Mutating a minibinder against a SPOR domain-containing protein

The target is a SPOR domain-containing protein from Myxococcota, possibly a single domain of it.

Target sequence: MTRENMGPSKGSPLDEVSWTSPPLGSAEYSRSFLEARFGEPQSSNLDSNGLGLFDAWLMRFDCGLEVALWIFHQRPDWTPVTDPAQPAVVELHANQTERGHILYHLLSHLGLSREDWSWWEPDPGRDGPADWQVRRLDDNGNEYEVRRVSSRCEAESVAAELEARGHKQTYWVAGPTS

Starting binder: SAILESLLKNGEVTKEVIQEYKGYIKELAKGNEVLEKWFDKIENAINDPSVSDSDLARIFHWFVVVLRDVQAQ

Computed backbone of the complex, before any changes:
Amino acid sequence: MTRENMGPSKGSPLDEVSWTSPPLGSAEYSRSFLEARFGEPQSSNLDSNGLGLFDAWLMRFDCGLEVALWIFHQRPDWTPVTDPAQPAVVELHANQTERGHILYHLLSHLGLSREDWSWWEPDPGRDGPADWQVRRLDDNGNEYEVRRVSSRCEAESVAAELEARGHKQTYWVAGPTS
Amino acid sequence: SAILESLLKNGEVTKEVIQEYKGYIKELAKGNEVLEKWFDKIENAINDPSVSDSDLARIFHWFVVVLRDVQAQ
């Protein structure tokens, strides 16, 4: 199995996930930009109960994170978004609130830039406990912890990035029970 | 708007809490047509028994998103 196989799979139906409330943030993207990355939304013409209609991409990661990207059919001033190249409001919904974990997925697996997002949490540096280790085995058989992060997915991507740099070192991820 | 950011961060957005801050929120919206329309949605959500606290929290979050964008300009 390669590092590329650790990207998201199709997520659970919207009504089967325990989404945190409220959503974690919002950004502006065009539909065409998101469709180029994720294909067509898995759910369409959903009712947000007062915020207008939206479509949703539903994604699941092996670590148990589920995210939904909600793209709204209208701007905040209620004018319709009719051109797929026009920016639309996009909300991020997740089944977790661990910001470092979620930001890592936005940057590494979803191809979405952190600076595009307005977040409800003003302190982006406070994550949950850093229970996931990236470890290294050098040529002499010595093991080192090289990084600690708060999510398995972030740890696995850090390990993959380090191996991709072409060093002779072996990297792997150790979790809380390892 | 540090107060409003704190409400979102702490999961404290309920009808009762937003009602307490309603005058402050209205003052922040004053003079901007889009923010005033979002304030109207907040006020309507507070008064509508079919709107849940979670739905209100999302409407409030959109207000705060718009507010951030206005203040960044």

All structures and outcomes here come from computational predictions of the interface, not from measurements.

The starting binder is the current lead. Its R58, in helix 4, lies against target P23, L51, W70 and E91. Would the R58L mutant be a stronger or a weaker candidate for binding?

Result: Weaker, by prediction. No reliable bound arrangement emerges. Leucine is hydrophobic but lacks arginine's reach and the positive charge that probably suits target E91.

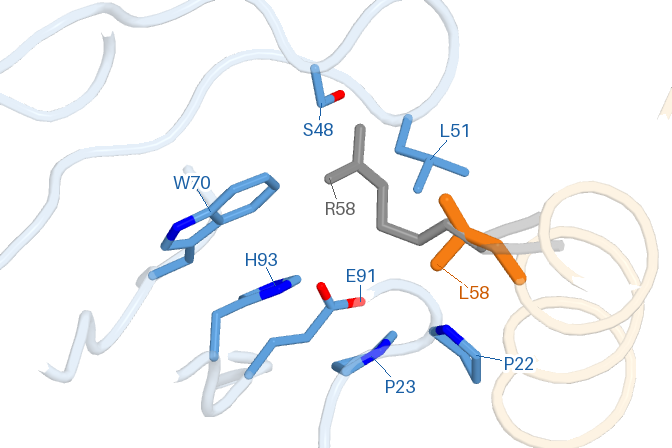
R58L, with the old side chain gray, the new one orange and target residues, including P23, L51, W70 and E91, blue. Dashes in these pictures mark polar contacts in a single prediction; the text follows the consensus of the predictions, so the two can differ.

R58G removes the same side chain from among target P23, L51, W70 and E91. Is this mutant worth pursuing?

Result: No, it is predicted to bind worse, and its placement is uncertain. Glycine offers little packing surface and may also loosen the helix.

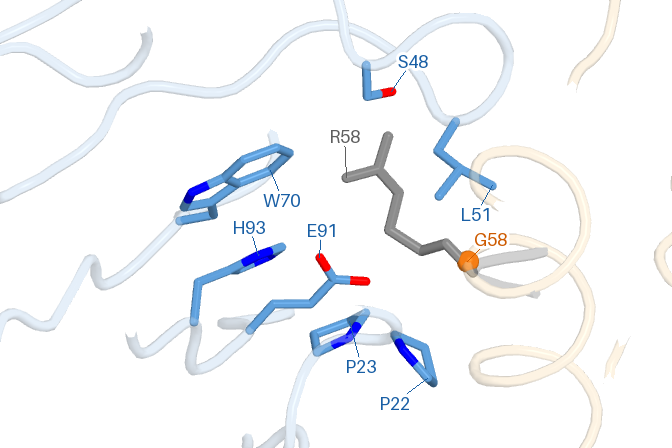
R58G beside target P23, L51, W70 and E91.

Binder W62, in helix 4, touches target L51, F72, V89 and E91 and hydrogen-bonds to E91. What would W62L do to target engagement?

Result: Weaker engagement is expected, with no dependable model of the complex. Leucine's side chain cannot donate that hydrogen bond and probably covers too little of the patch.

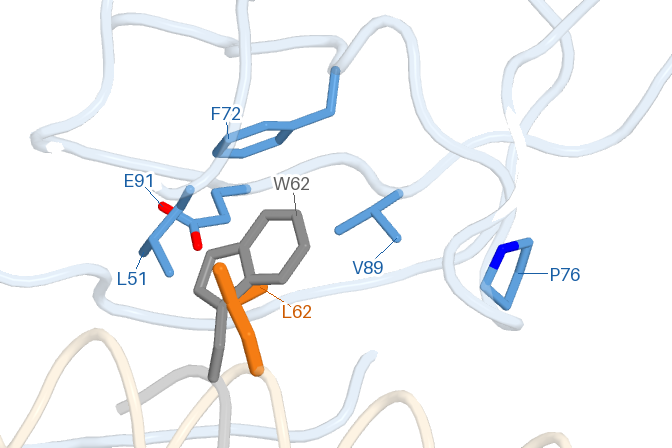
W62L with target L51, F72, V89 and E91.

R58V puts a short, branched side chain where the binder's arginine meets target P23, L51, W70 and E91. How should binding compare with the current lead?

Result: It is predicted to be impaired, again without a clear docking position. Three uncharged, shorter replacements all fare worse, suggesting that length, charge or both matter.

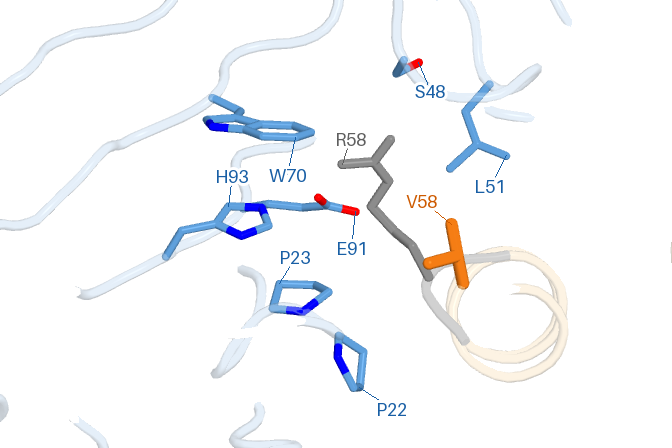
R58V near target P23, L51, W70 and E91.

Consider E5I, in binder helix 1, where the glutamate has no consistent target partner. Does it raise, lower or preserve binding?

Result: It lowers predicted binding and leaves the binder's position unresolved. The contacts do not explain why.

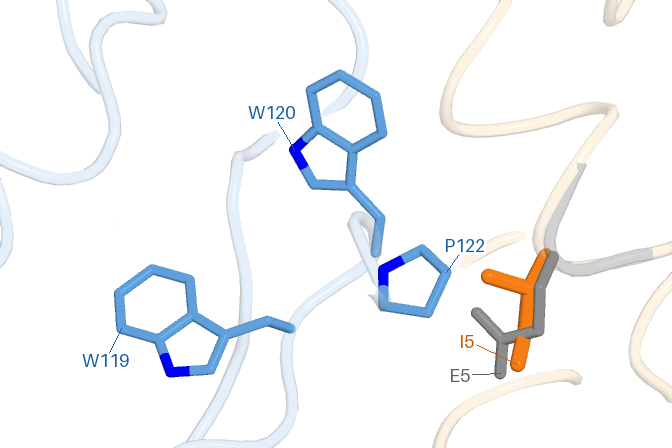
E5I with target W119, W120 and P122.

Binder R68, in helix 4, only grazes target S118, W119 and W120. Would R68L make a stronger or a weaker candidate?

Result: Weaker, the prediction suggests, with no trustworthy placement. Such light contact explains little, though a charged residue may suit this edge of the interface better.

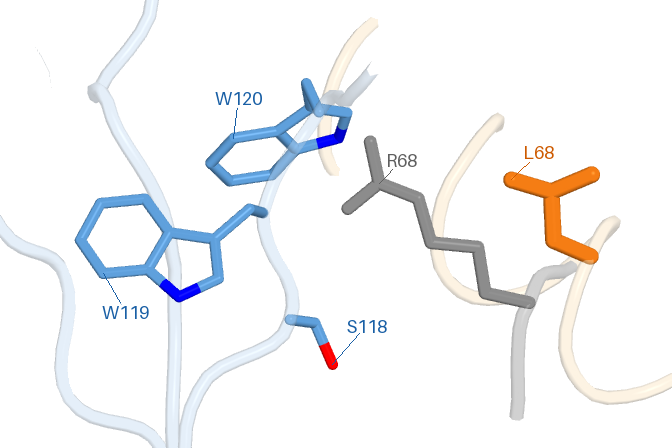
R68L beside target S118, W119 and W120.

Binder V66, in helix 4, rests on target P76. Is V66I worth pursuing?

Result: Not for binding, which is predicted to stay about the same. The binder shifts, but isoleucine still meets P76, so its extra carbon apparently adds little.

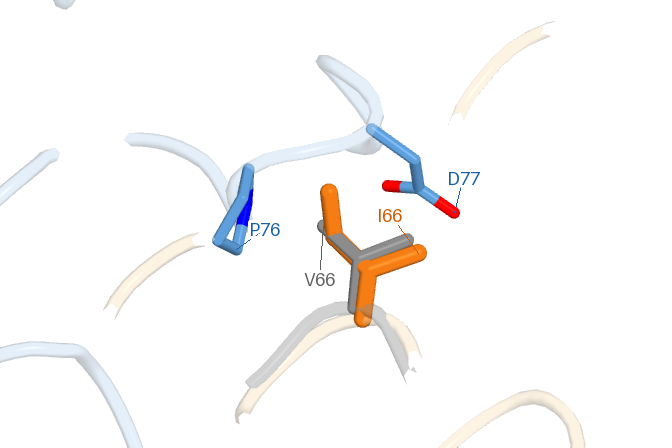
V66I with target P76 and D77.

Binder W38, in helix 3, contacts target L51 and P76 and hydrogen-bonds to the P76 backbone. How would W38V affect engagement?

Result: Modelled engagement weakens, and the complex becomes poorly defined. The likely cause is the loss of the broad indole ring and its hydrogen-bond donor.

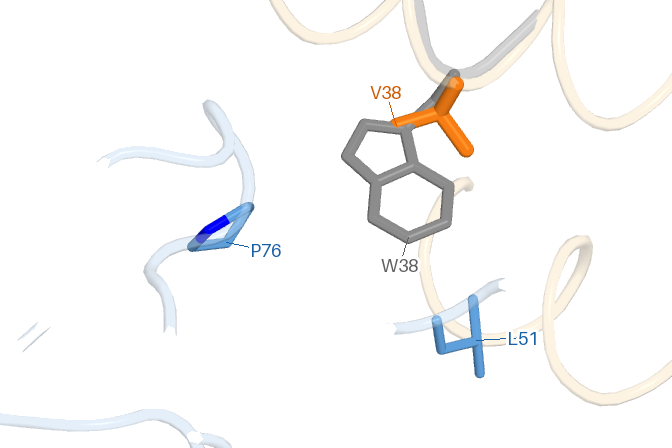
W38V near target L51 and P76.

Consider N10D, which adds a negative charge at a binder helix 1 position with no lasting target contact. Does it raise, lower or preserve binding?

Result: It roughly preserves predicted binding. D10 also finds no steady partner. The binder shifts, and its W62 trades target L51 and F72 for S26, apparently an even exchange.

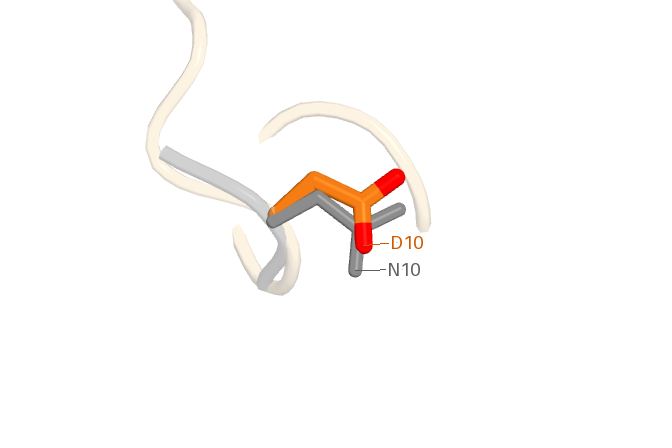
N10D, with no target residue close enough to draw.

Binder K41, in helix 3, hydrogen-bonds to the backbone of target G50 and leans on W78. Would K41M be a stronger or a weaker candidate?

Result: Neither; predicted binding seems equivalent. Methionine keeps no regular hold on the target, which suggests that the lysine's contacts are dispensable.

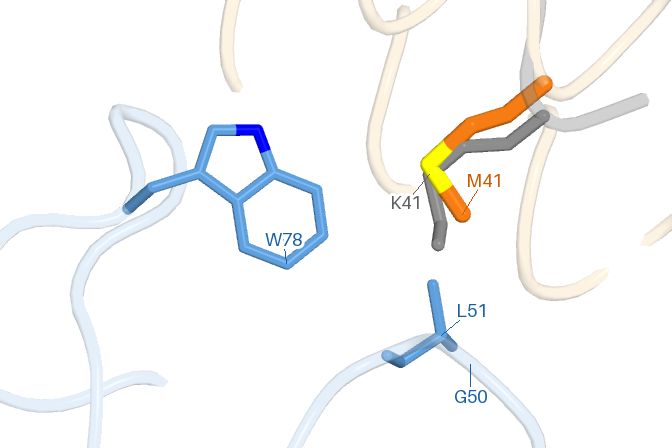
K41M with target G50, L51 and W78.

Binder D55, in helix 4, just brushes target N49. Is D55L worth pursuing?

Result: Not for binding, where little change is computed. Leucine makes no persistent contact, so its hydrophobic surface seems to go unused.

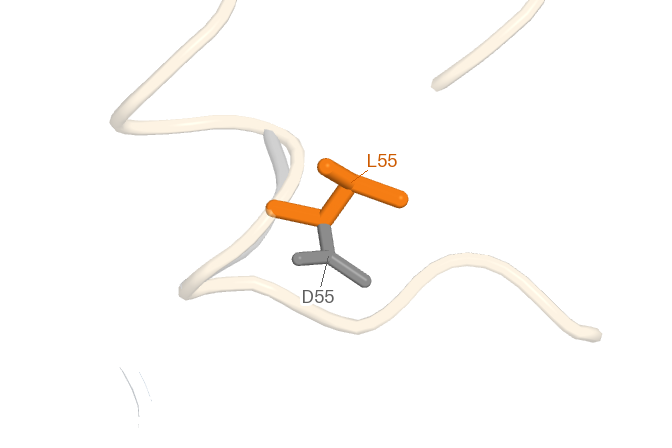
D55L, with no target residue within drawing range.

Binder K9, in helix 1, lies against target W120. What would K9I do to engagement?

Result: Weaker engagement is predicted, with no settled binding position. Isoleucine may lack the reach or charge that suits this site. The starting binder remains the current lead.

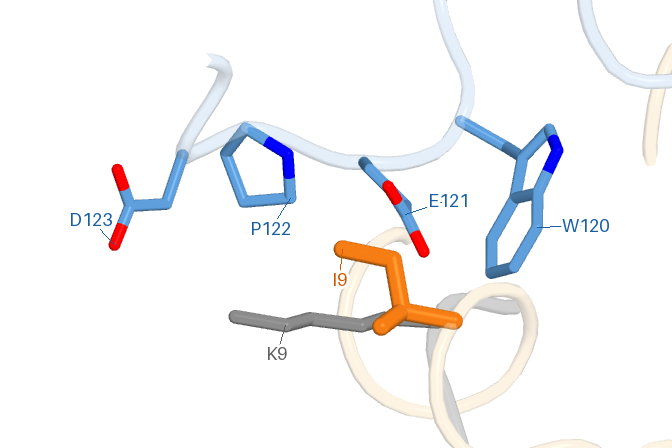
K9I near target W120, E121, P122 and D123.

Binder A57, in helix 4, touches target P22. How should A57R compare with the current lead?

Result: Predicted binding is greatly improved. R57 hydrogen-bonds to the backbone of target E121, and the binder repositions. Its K37, W38 and D55 gain contacts with target W78, G50 and N49, respectively, while R58 leaves target L51 and W62 leaves F72. Arginine probably reaches an anchor that alanine cannot. This mutant becomes the current lead.

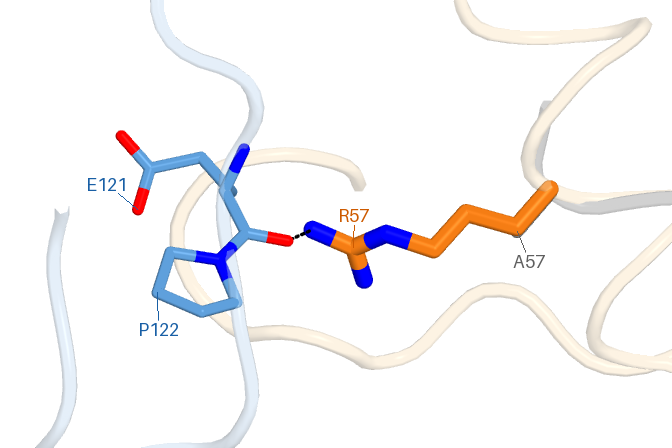
A57R with target E121 and P122.

Consider K9R in the new lead, where this helix 1 lysine rests on target E121. Does it raise, lower or preserve binding?

Result: It sharply lowers predicted binding. R9 forms a salt bridge with target E154 but sits near the positive R126. The binder moves, bringing its I3, N10 and Y24 to target L162, E154 and E161, while its K37, W38 and R58 lose target W78, G50 and W120, respectively. Repulsion and lost packing may outweigh the gains.

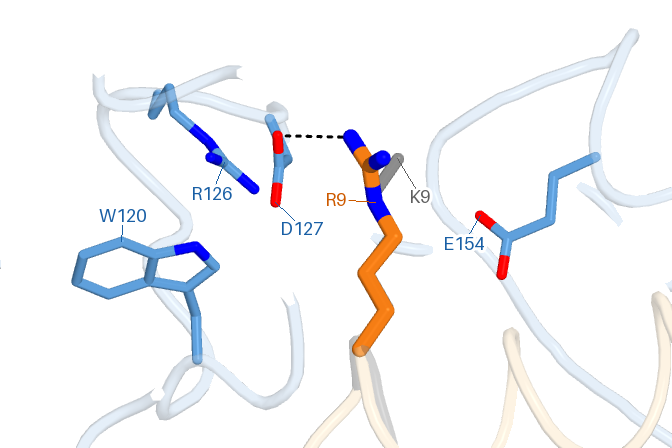
K9R among target W120, R126, D127 and E154.

Binder V34, in helix 3, sits against target D77 and W78. Would V34Q be a stronger or a weaker candidate?

Result: Much weaker, by prediction, and the mutant cannot be placed reliably. A compact nonpolar side chain probably fits beside W78 better than a longer, polar one.

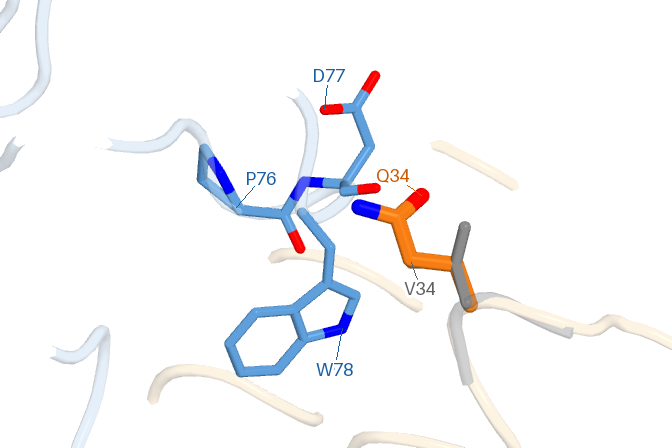
V34Q with target P76, D77 and W78.

K9I is now made alongside the retained A57R, replacing the helix 1 lysine that touches target E121. Is it worth pursuing here?

Result: No, it is predicted to bind far worse, with no convincing complex. Since arginine also does poorly, positive charge alone seems insufficient, and lysine's slender, flexible shape may matter.

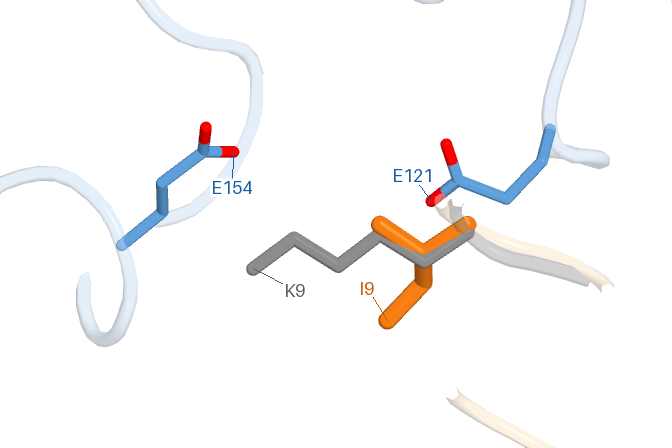
K9I beside target E121 and E154.

In the current lead, K41 of helix 3 contacts target G50 and W78. How would K41A affect engagement?

Result: Essentially no change is expected. Alanine has no stable target contact, and binder V66 loses target P76. As with methionine, the lysine seems not to be missed. The mutation is not carried forward.

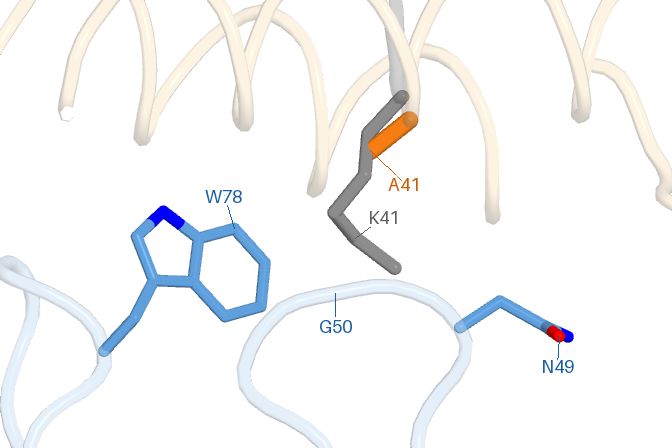
K41A with target N49, G50 and W78.

Binder I59, in helix 4, presses against target N49. How should I59A compare with the current lead?

Result: Predicted binding is greatly improved, although A59 only skims target L51. Binder I3 gains target L162, and binder K9 and E12 form salt bridges with target E154 and R147. Binder W38 loses its packing against target G50 and L51, as D55 does against N49. Removing bulk may let the binder settle more favorably across the target. This mutant becomes the current lead.

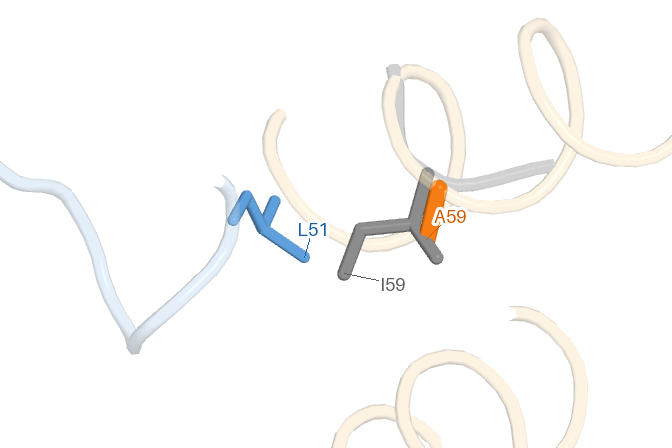
I59A near target L51.

The best design overall carries A57R and I59A. Its interface is modelled with confidence, and it is predicted to bind far better than the start.

Final sequence: SAILESLLKNGEVTKEVIQEYKGYIKELAKGNEVLEKWFDKIENAINDPSVSDSDLRRAFHWFVVVLRDVQAQ

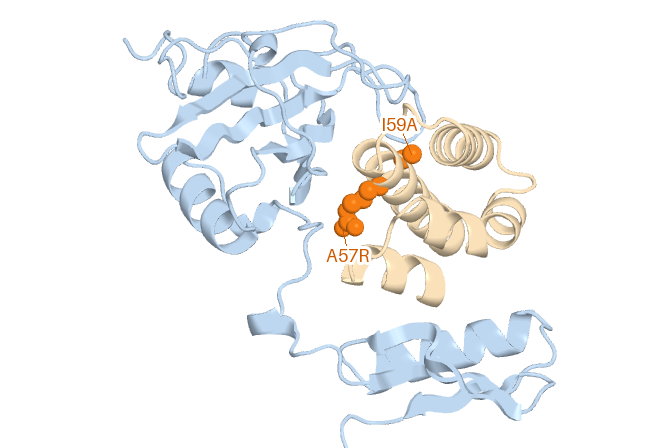
The whole final complex, with the target pale blue, the binder pale orange and the side chains of A57R and I59A as orange spheres.

The predictions favor a binder whose helix 4 presents long basic and large aromatic side chains. In the final model, R58 lies against target P23, L51, W70 and W120 and forms a salt bridge with E91. Binder W62 covers target S26, P76, V89 and W120 and hydrogen-bonds to E91. Binder R57 meets target P22 and W120, its hydrogen bond now going to the W120 backbone. Beside these anchors, position 59 does better with a small alanine than with isoleucine.

On helix 3, the predictions favor compact V34 and aromatic W38 against the target's P76 to W78 loop. On helix 1 they favor lysine at position 9, paired with target E154. Binder E12 reaches target R147, and I3 and Y24 meet the target helix around E161, though these three positions are not tested by mutation.

The predictions argue against short, uncharged residues at binder position 58, aliphatic replacements for W38 or W62, glutamine at 34, and isoleucine or arginine at 9. They also disfavor hydrophobic replacements for E5 and R68, even though neither has much target contact at the start. Positions 10, 41, 55 and 66 tolerate the mutations tried, without a predicted gain in binding.